# A minibinder for the C-terminal domain of a Bacteriovorax transcriptional regulator

One asparagine on this target lies between two helices of the starting minibinder and takes hydrogen bonds from both. The target is the C-terminal domain protein of a transcriptional regulator from Bacteriovorax sp. BSW11_IV, and the binder has 75 residues.

Target: MNKINEAKARNNSTDEIYLVHEDMKLNKKLQTLAINGSDVSISQTEFKFLCYLIHHKDKLIPRDEIVTNVWGENFYITKNNFNTHVSNLRRKIVESIYTIYAIKGAGIKFSKKEI

Starting binder: MPLSEEERREINRRSDDALSDFLYQINDAIGKGAKPGDPEAKRRLQIAMDAVVALGEYKEDDLKEQIEDSWKEFQ

That asparagine is the target's N81. Binder helix 1 runs past it, from the target's D39–E46 stretch to its F75–T78 loop, and helix 3 lies alongside. Each effect below comes from scoring a modelled interface, so structures and outcomes are computed, not measured. Every candidate carries mutations in the binder and is compared with the template, the best design so far.

## The polar patch and the surroundings of the target's N81

D to N at position 16, with L to I at position 23, is predicted to impair binding. In the template, D16 hydrogen bonds to the target's S41 and forms a salt bridge with its K92, while L23 rests against target N81, T84 and H85. The candidate has no reliable pose. Either the lost charge or the altered branching could be responsible.

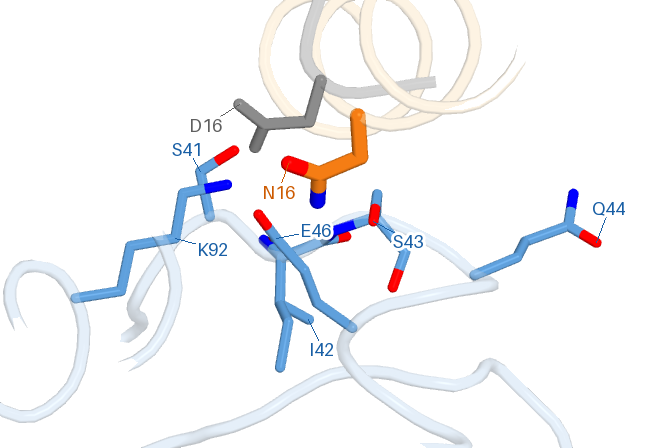
D to N at position 16, overlaid on the template's pose near target S41, E46 and K92, with the old side chain gray, the new one orange and target residues blue. The close-ups each come from a single predicted structure, whose polar contacts are dashed; the text goes by what most predictions agree on, which may be fewer bonds.

G to W at position 31 and Q to S at position 66 give a candidate that is inferior by the score and cannot be placed with confidence. G31 only grazes the target's Y76, and tryptophan adds considerable bulk there. Serine is probably too short for the hydrogen bonds Q66 makes to target N81 and T84.

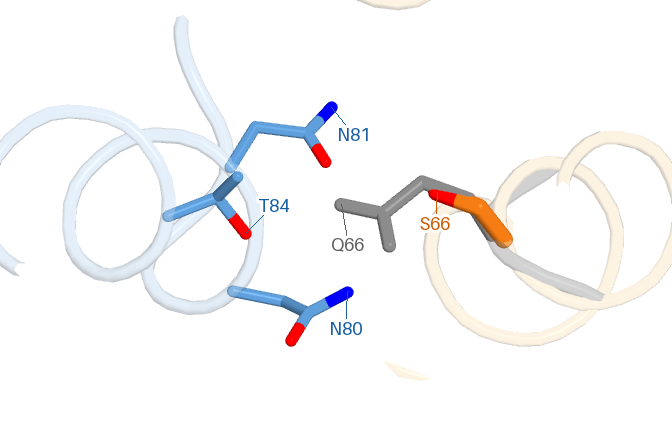
Q to S at position 66, overlaid on the template's pose beside target N80, N81 and T84.

Combining N to Q at position 27 with Q to L at position 66 is predicted to diminish binding. N27 nestles against the target's F75, I77 and N81, hydrogen bonding to N81 and the T78 backbone. Glutamine pushes the same amide farther out, and leucine at 66 has no polar group. The resulting pose is uncertain.

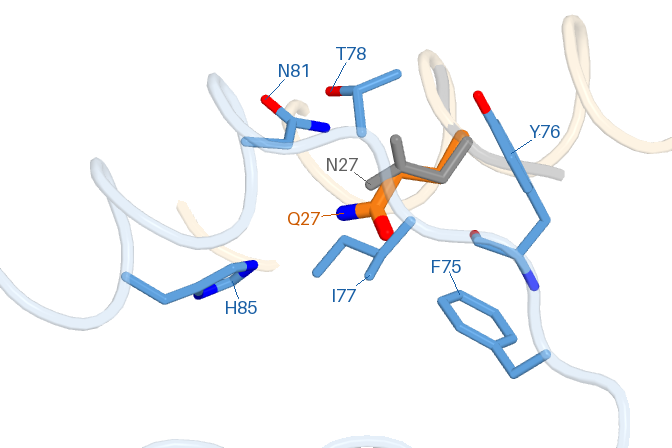
N to Q at position 27, with target F75–T78, N81 and H85.

L to I at position 23, now with S to R at position 70, is inferior by the score. The small S70 hydrogen bonds to the target's N81, where arginine may not fit, and isoleucine reshapes the neighbouring contact. With no dependable pose, neither can be singled out.

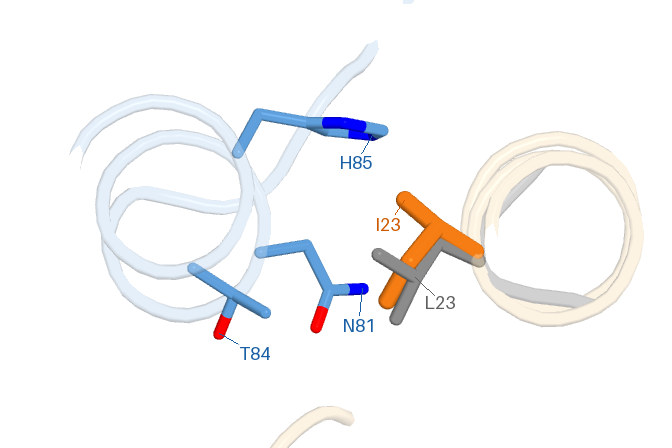
L to I at position 23, overlaid on the template's pose against target N81, T84 and H85.

Q to M at position 66 leaves predicted binding about the same, and the template stays. Methionine has a similar reach but lacks the amide that bonds to the target's N81 and T84. Those bonds may be dispensable, although the candidate's pose is too uncertain to say.

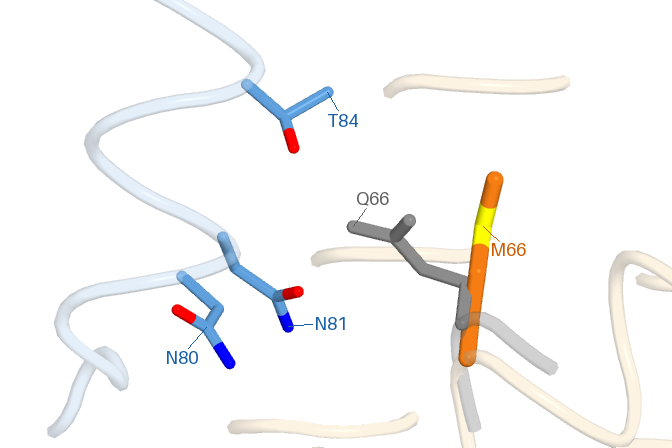
Q to M at position 66, near target N80, N81 and T84.

The pairing of L to A at position 23 and I to D at position 30 is predicted to impair binding, and no trustworthy pose emerges. Alanine would cover less of the target's N81, T84 and H85, while aspartate puts a charge where I30 lies against target Y76. Both give up nonpolar surface.

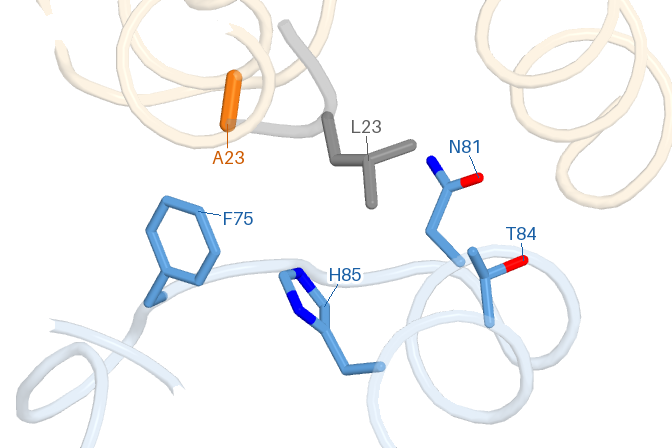
L to A at position 23, overlaid on the template's pose near target F75, N81, T84 and H85.

I to V at position 26 is predicted to diminish binding. I26 only brushes the target's N81, so the contacts do not explain why removing one carbon matters. The candidate's placement is uncertain.

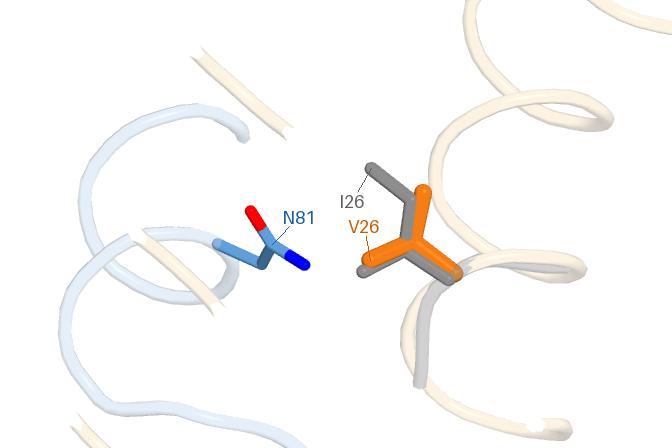
I to V at position 26, beside target N81.

## The rim around the target's S41 and N80

N to Q at position 12, together with D to K at position 69, is predicted to boost binding, and this candidate becomes the template. Q12 leans on the target's S41 as N12 did, and K69, like D69, hardly reaches target N80. The contacts do not account for the gain. Both new residues suit a helix better than the old ones, which may help.

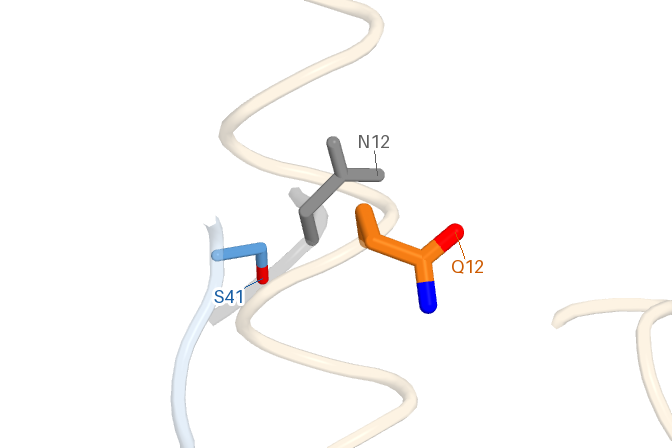
N to Q at position 12, next to target S41.

R to Y at position 13 is far inferior by the score, with no credible pose. R13 has a backbone hydrogen bond to the target's S41, which tyrosine could in principle keep. The loss therefore probably comes from replacing a flexible, charged side chain with a rigid ring.

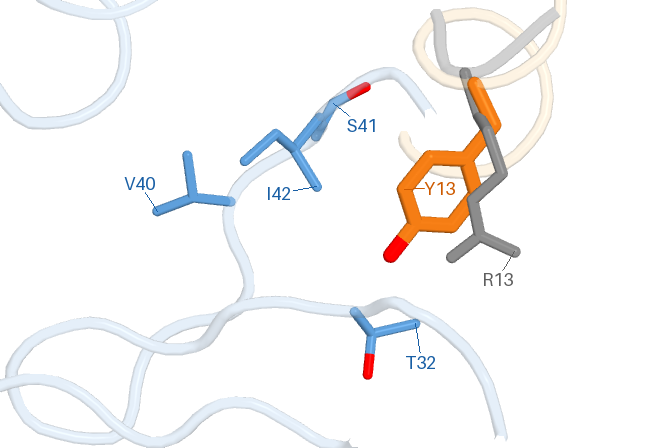
R to Y at position 13, overlaid on the template's pose near target T32 and V40–I42.

## Along helix 1 and the target's F75–N81 segment

N to F at position 27 is predicted to impair binding severely. Phenylalanine might seem a natural neighbour for the target's F75 and I77, but it cannot reproduce the hydrogen bonds from N27 to target T78 and N81. The model finds no convincing pose, suggesting that this spot needs something small and polar.

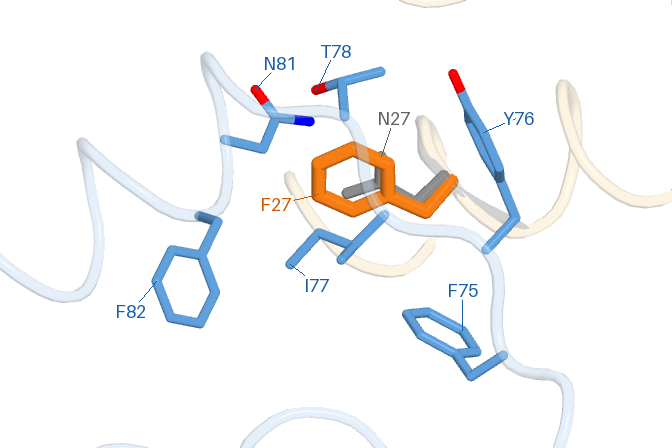
N to F at position 27, overlaid on the template's pose among target F75–T78, N81 and F82.

With I to K at position 26 and E to N at position 73, the candidate is far inferior by the score and its pose is unresolved. E73 lies against the target's T78 and K79 and hydrogen bonds to the backbone of K79 and N80, at the start of a helix. Asparagine is shorter and uncharged. Lysine at 26, barely within reach of target N81, might instead disturb the binder's own packing.

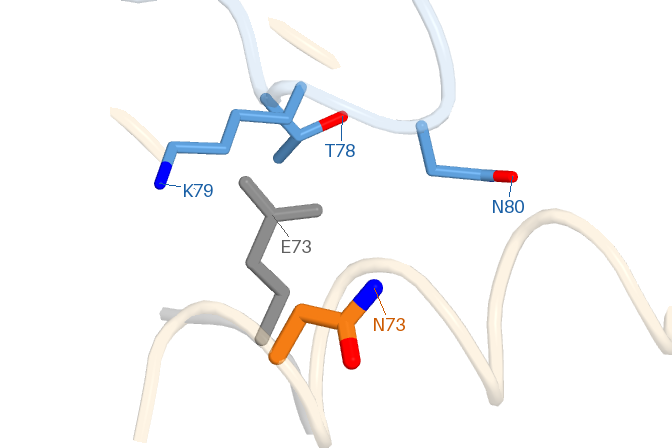
E to N at position 73, overlaid on the template's pose beside target T78, K79 and N80.

D to H at position 17 is predicted to diminish binding sharply. D17 sits against the target's S43 and hydrogen bonds to the Q44 backbone, a role well suited to a compact carboxylate. The larger histidine ring probably cannot match that geometry, and it yields no secure pose.

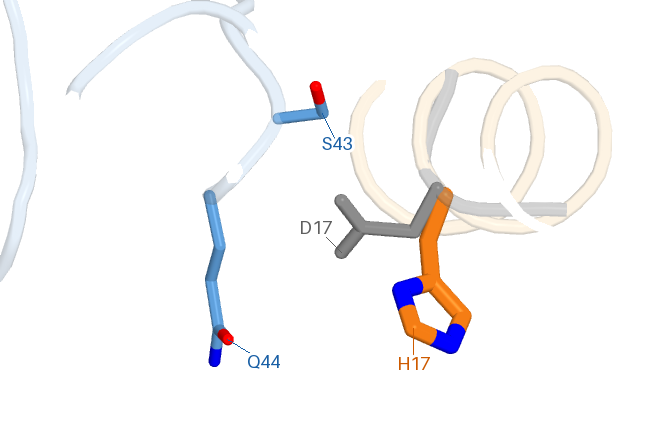
D to H at position 17, with target S43 and Q44.

D to M at position 17 plus N to W at position 27 is predicted to impair binding greatly. Two short residues that hydrogen bond to the target's backbone, at Q44 and T78 respectively, give way to large hydrophobic ones. Either could explain why the binder no longer docks reliably.

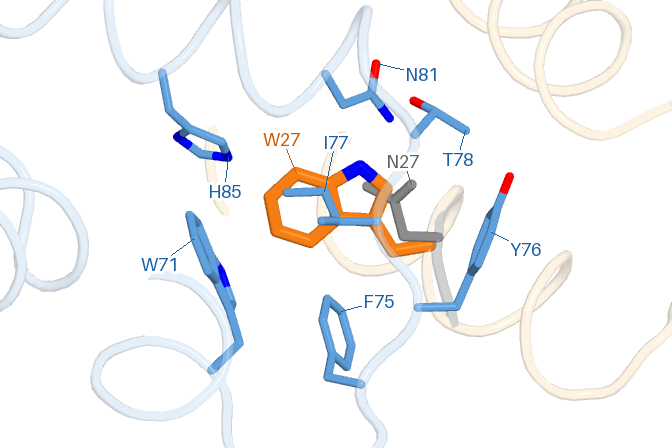
N to W at position 27, overlaid on the template's pose near target W71, F75–T78, N81 and H85.

By the score, L to R at position 23 is far inferior. L23 covers the target's N81, T84 and H85 in the middle of the interface, where a long, charged side chain is likely hard to bury. No firm pose is found, as with the earlier pairs containing isoleucine or alanine here.

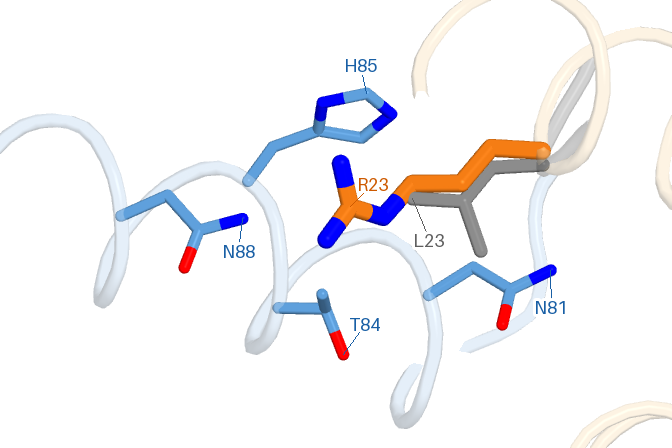
L to R at position 23, overlaid on the template's pose by target N81, T84, H85 and N88.

N to I at position 27, alongside Y to H at position 58, is predicted to diminish binding steeply, and the pose is doubtful. Isoleucine cannot offer side-chain hydrogen bonds to the target's T78 and N81. Y58, in a binder loop, has no consistent target contact, so any effect of that mutation would probably be indirect.

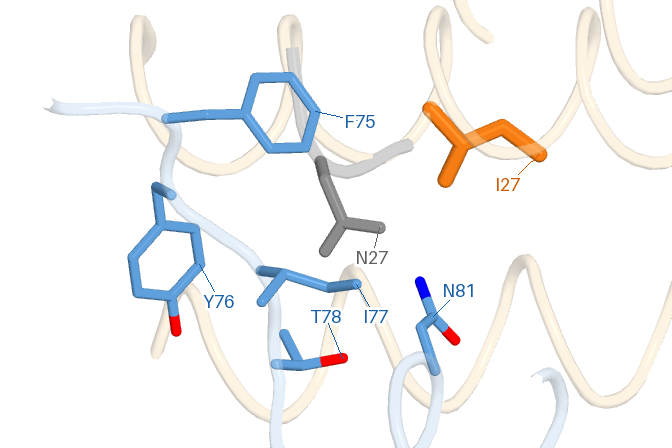
N to I at position 27, overlaid on the template's pose among target F75–T78 and N81.

The candidate with N to E at position 27 and Q to E at position 66 is far inferior by the score. Both original residues hydrogen bond to the target's N81. The mutations place two negative charges around it and lengthen residue 27, and without a reliable pose these effects cannot be separated.

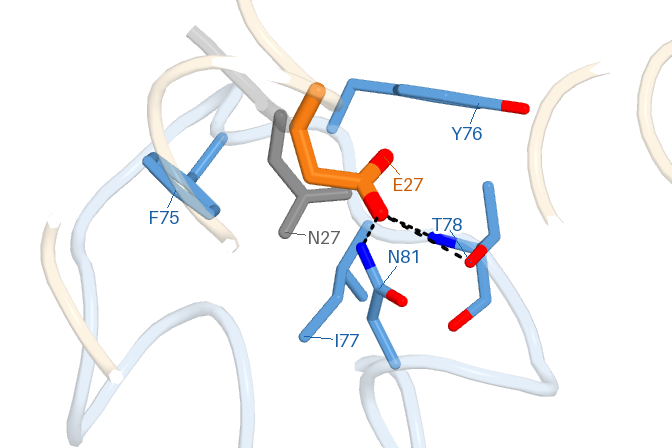
N to E at position 27, with target F75–T78 and N81.

## Helix 3 and the target's backbone contacts

K to A at position 69, with F to I at position 74, is predicted to improve binding, and both mutations enter the template. A69 still only skims the target's N80, and I74 touches target Y76 as F74 did. The contacts offer no explanation, but the result suggests that neither a positive charge at 69 nor a ring at 74 is required.

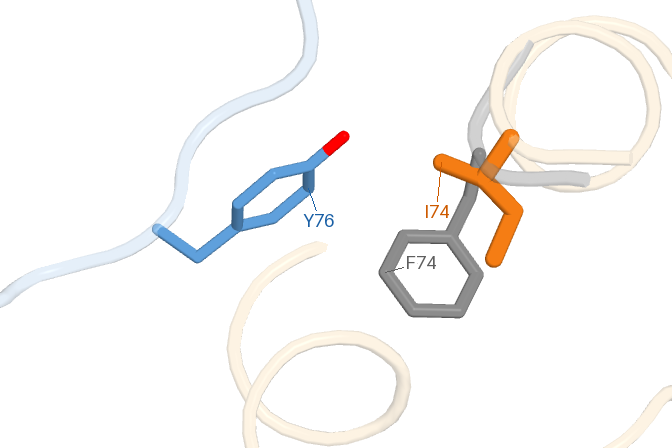
F to I at position 74, next to target Y76.

N to D at position 27 is predicted to boost binding greatly, giving a new template. D27 keeps the contacts with the target's F75, I77 and N81 and the hydrogen bond to the T78 backbone. It also packs against T78 and forms another hydrogen bond to it. Elsewhere, binder S70 gains a hydrogen bond to target N80, while I74 loses contact with Y76.

Aspartate has nearly the shape of asparagine, but both its oxygens accept hydrogen bonds, and its charge probably suits the start of the target helix just after T78. Glutamate may be too long to do the same, though it was tested only in a pair.

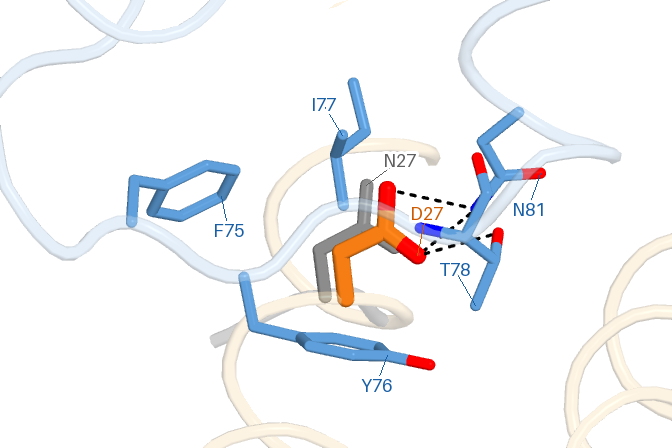
N to D at position 27, among target F75–T78 and N81.

D to Q at position 16, combined with E to V at position 73, is predicted to impair binding severely. Q16 hydrogen bonds to the target's K92 and I42 backbone and avoids the like-charge approach to E46, but it gives up the K92 salt bridge and the S41 hydrogen bond. Binder R13 also loses its backbone bond to S41. V73 merely grazes target N80, so the backbone bonds to K79 and N80 disappear. Losses at either end could drive the result.

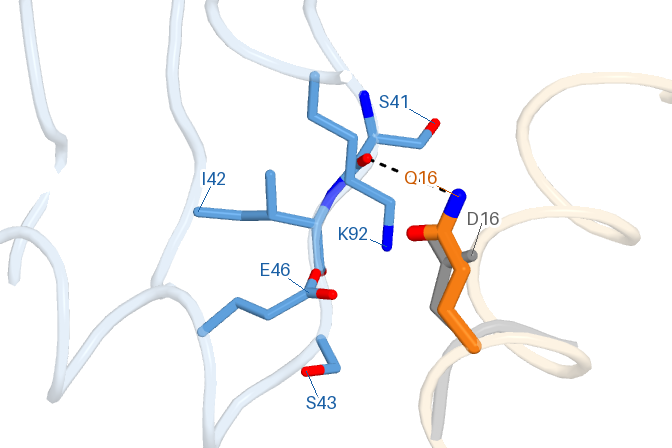
D to Q at position 16, with target S41–S43, E46 and K92.

## The whole interface

The best design overall carries N to Q at position 12, N to D at position 27, D to A at position 69 and F to I at position 74. It is far superior to the start by the score, and its interface is predicted with confidence.

Final binder: MPLSEEERREIQRRSDDALSDFLYQIDDAIGKGAKPGDPEAKRRLQIAMDAVVALGEYKEDDLKEQIEASWKEIQ

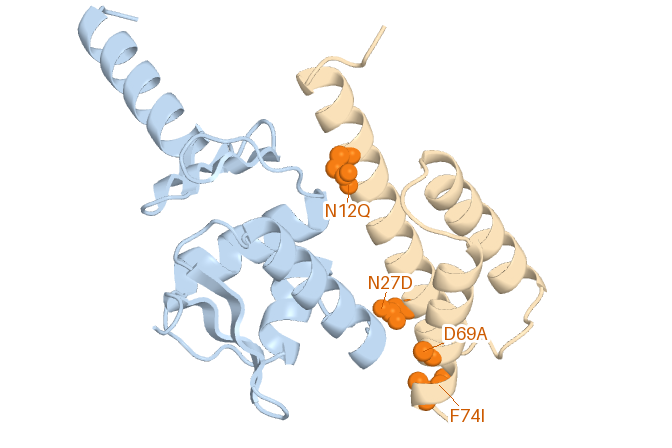
The final complex, with the target pale blue, the binder pale orange and side chains that differ from the start as orange spheres.

The predictions favor short acidic side chains facing the target's backbone: D27 at T78 and D17 at Q44. Binder E73 makes similar bonds at target K79 and N80, and D16 pairs with target K92, although these two were changed only alongside other mutations. Around the target's N81, the favored arrangement is leucine at 23, isoleucine at 26 and a small hydrogen-bonding serine at 70, while position 66 appears less demanding.

Toward the ends of the interface, the modelled binder uses R9 for a salt bridge to the target's D39, R13 for hydrogen bonds to the backbone of target Q31 and I42, and Y24 and I30 to cover target F75 and Y76. Binder S20 adds a hydrogen bond to target T45, and rim positions 12, 69 and 74 have room for change. The predictions argue against rings at 13, 17 and 27, longer or hydrophobic residues at 27, arginine at 23, and removing the charges at 16 and 73 together.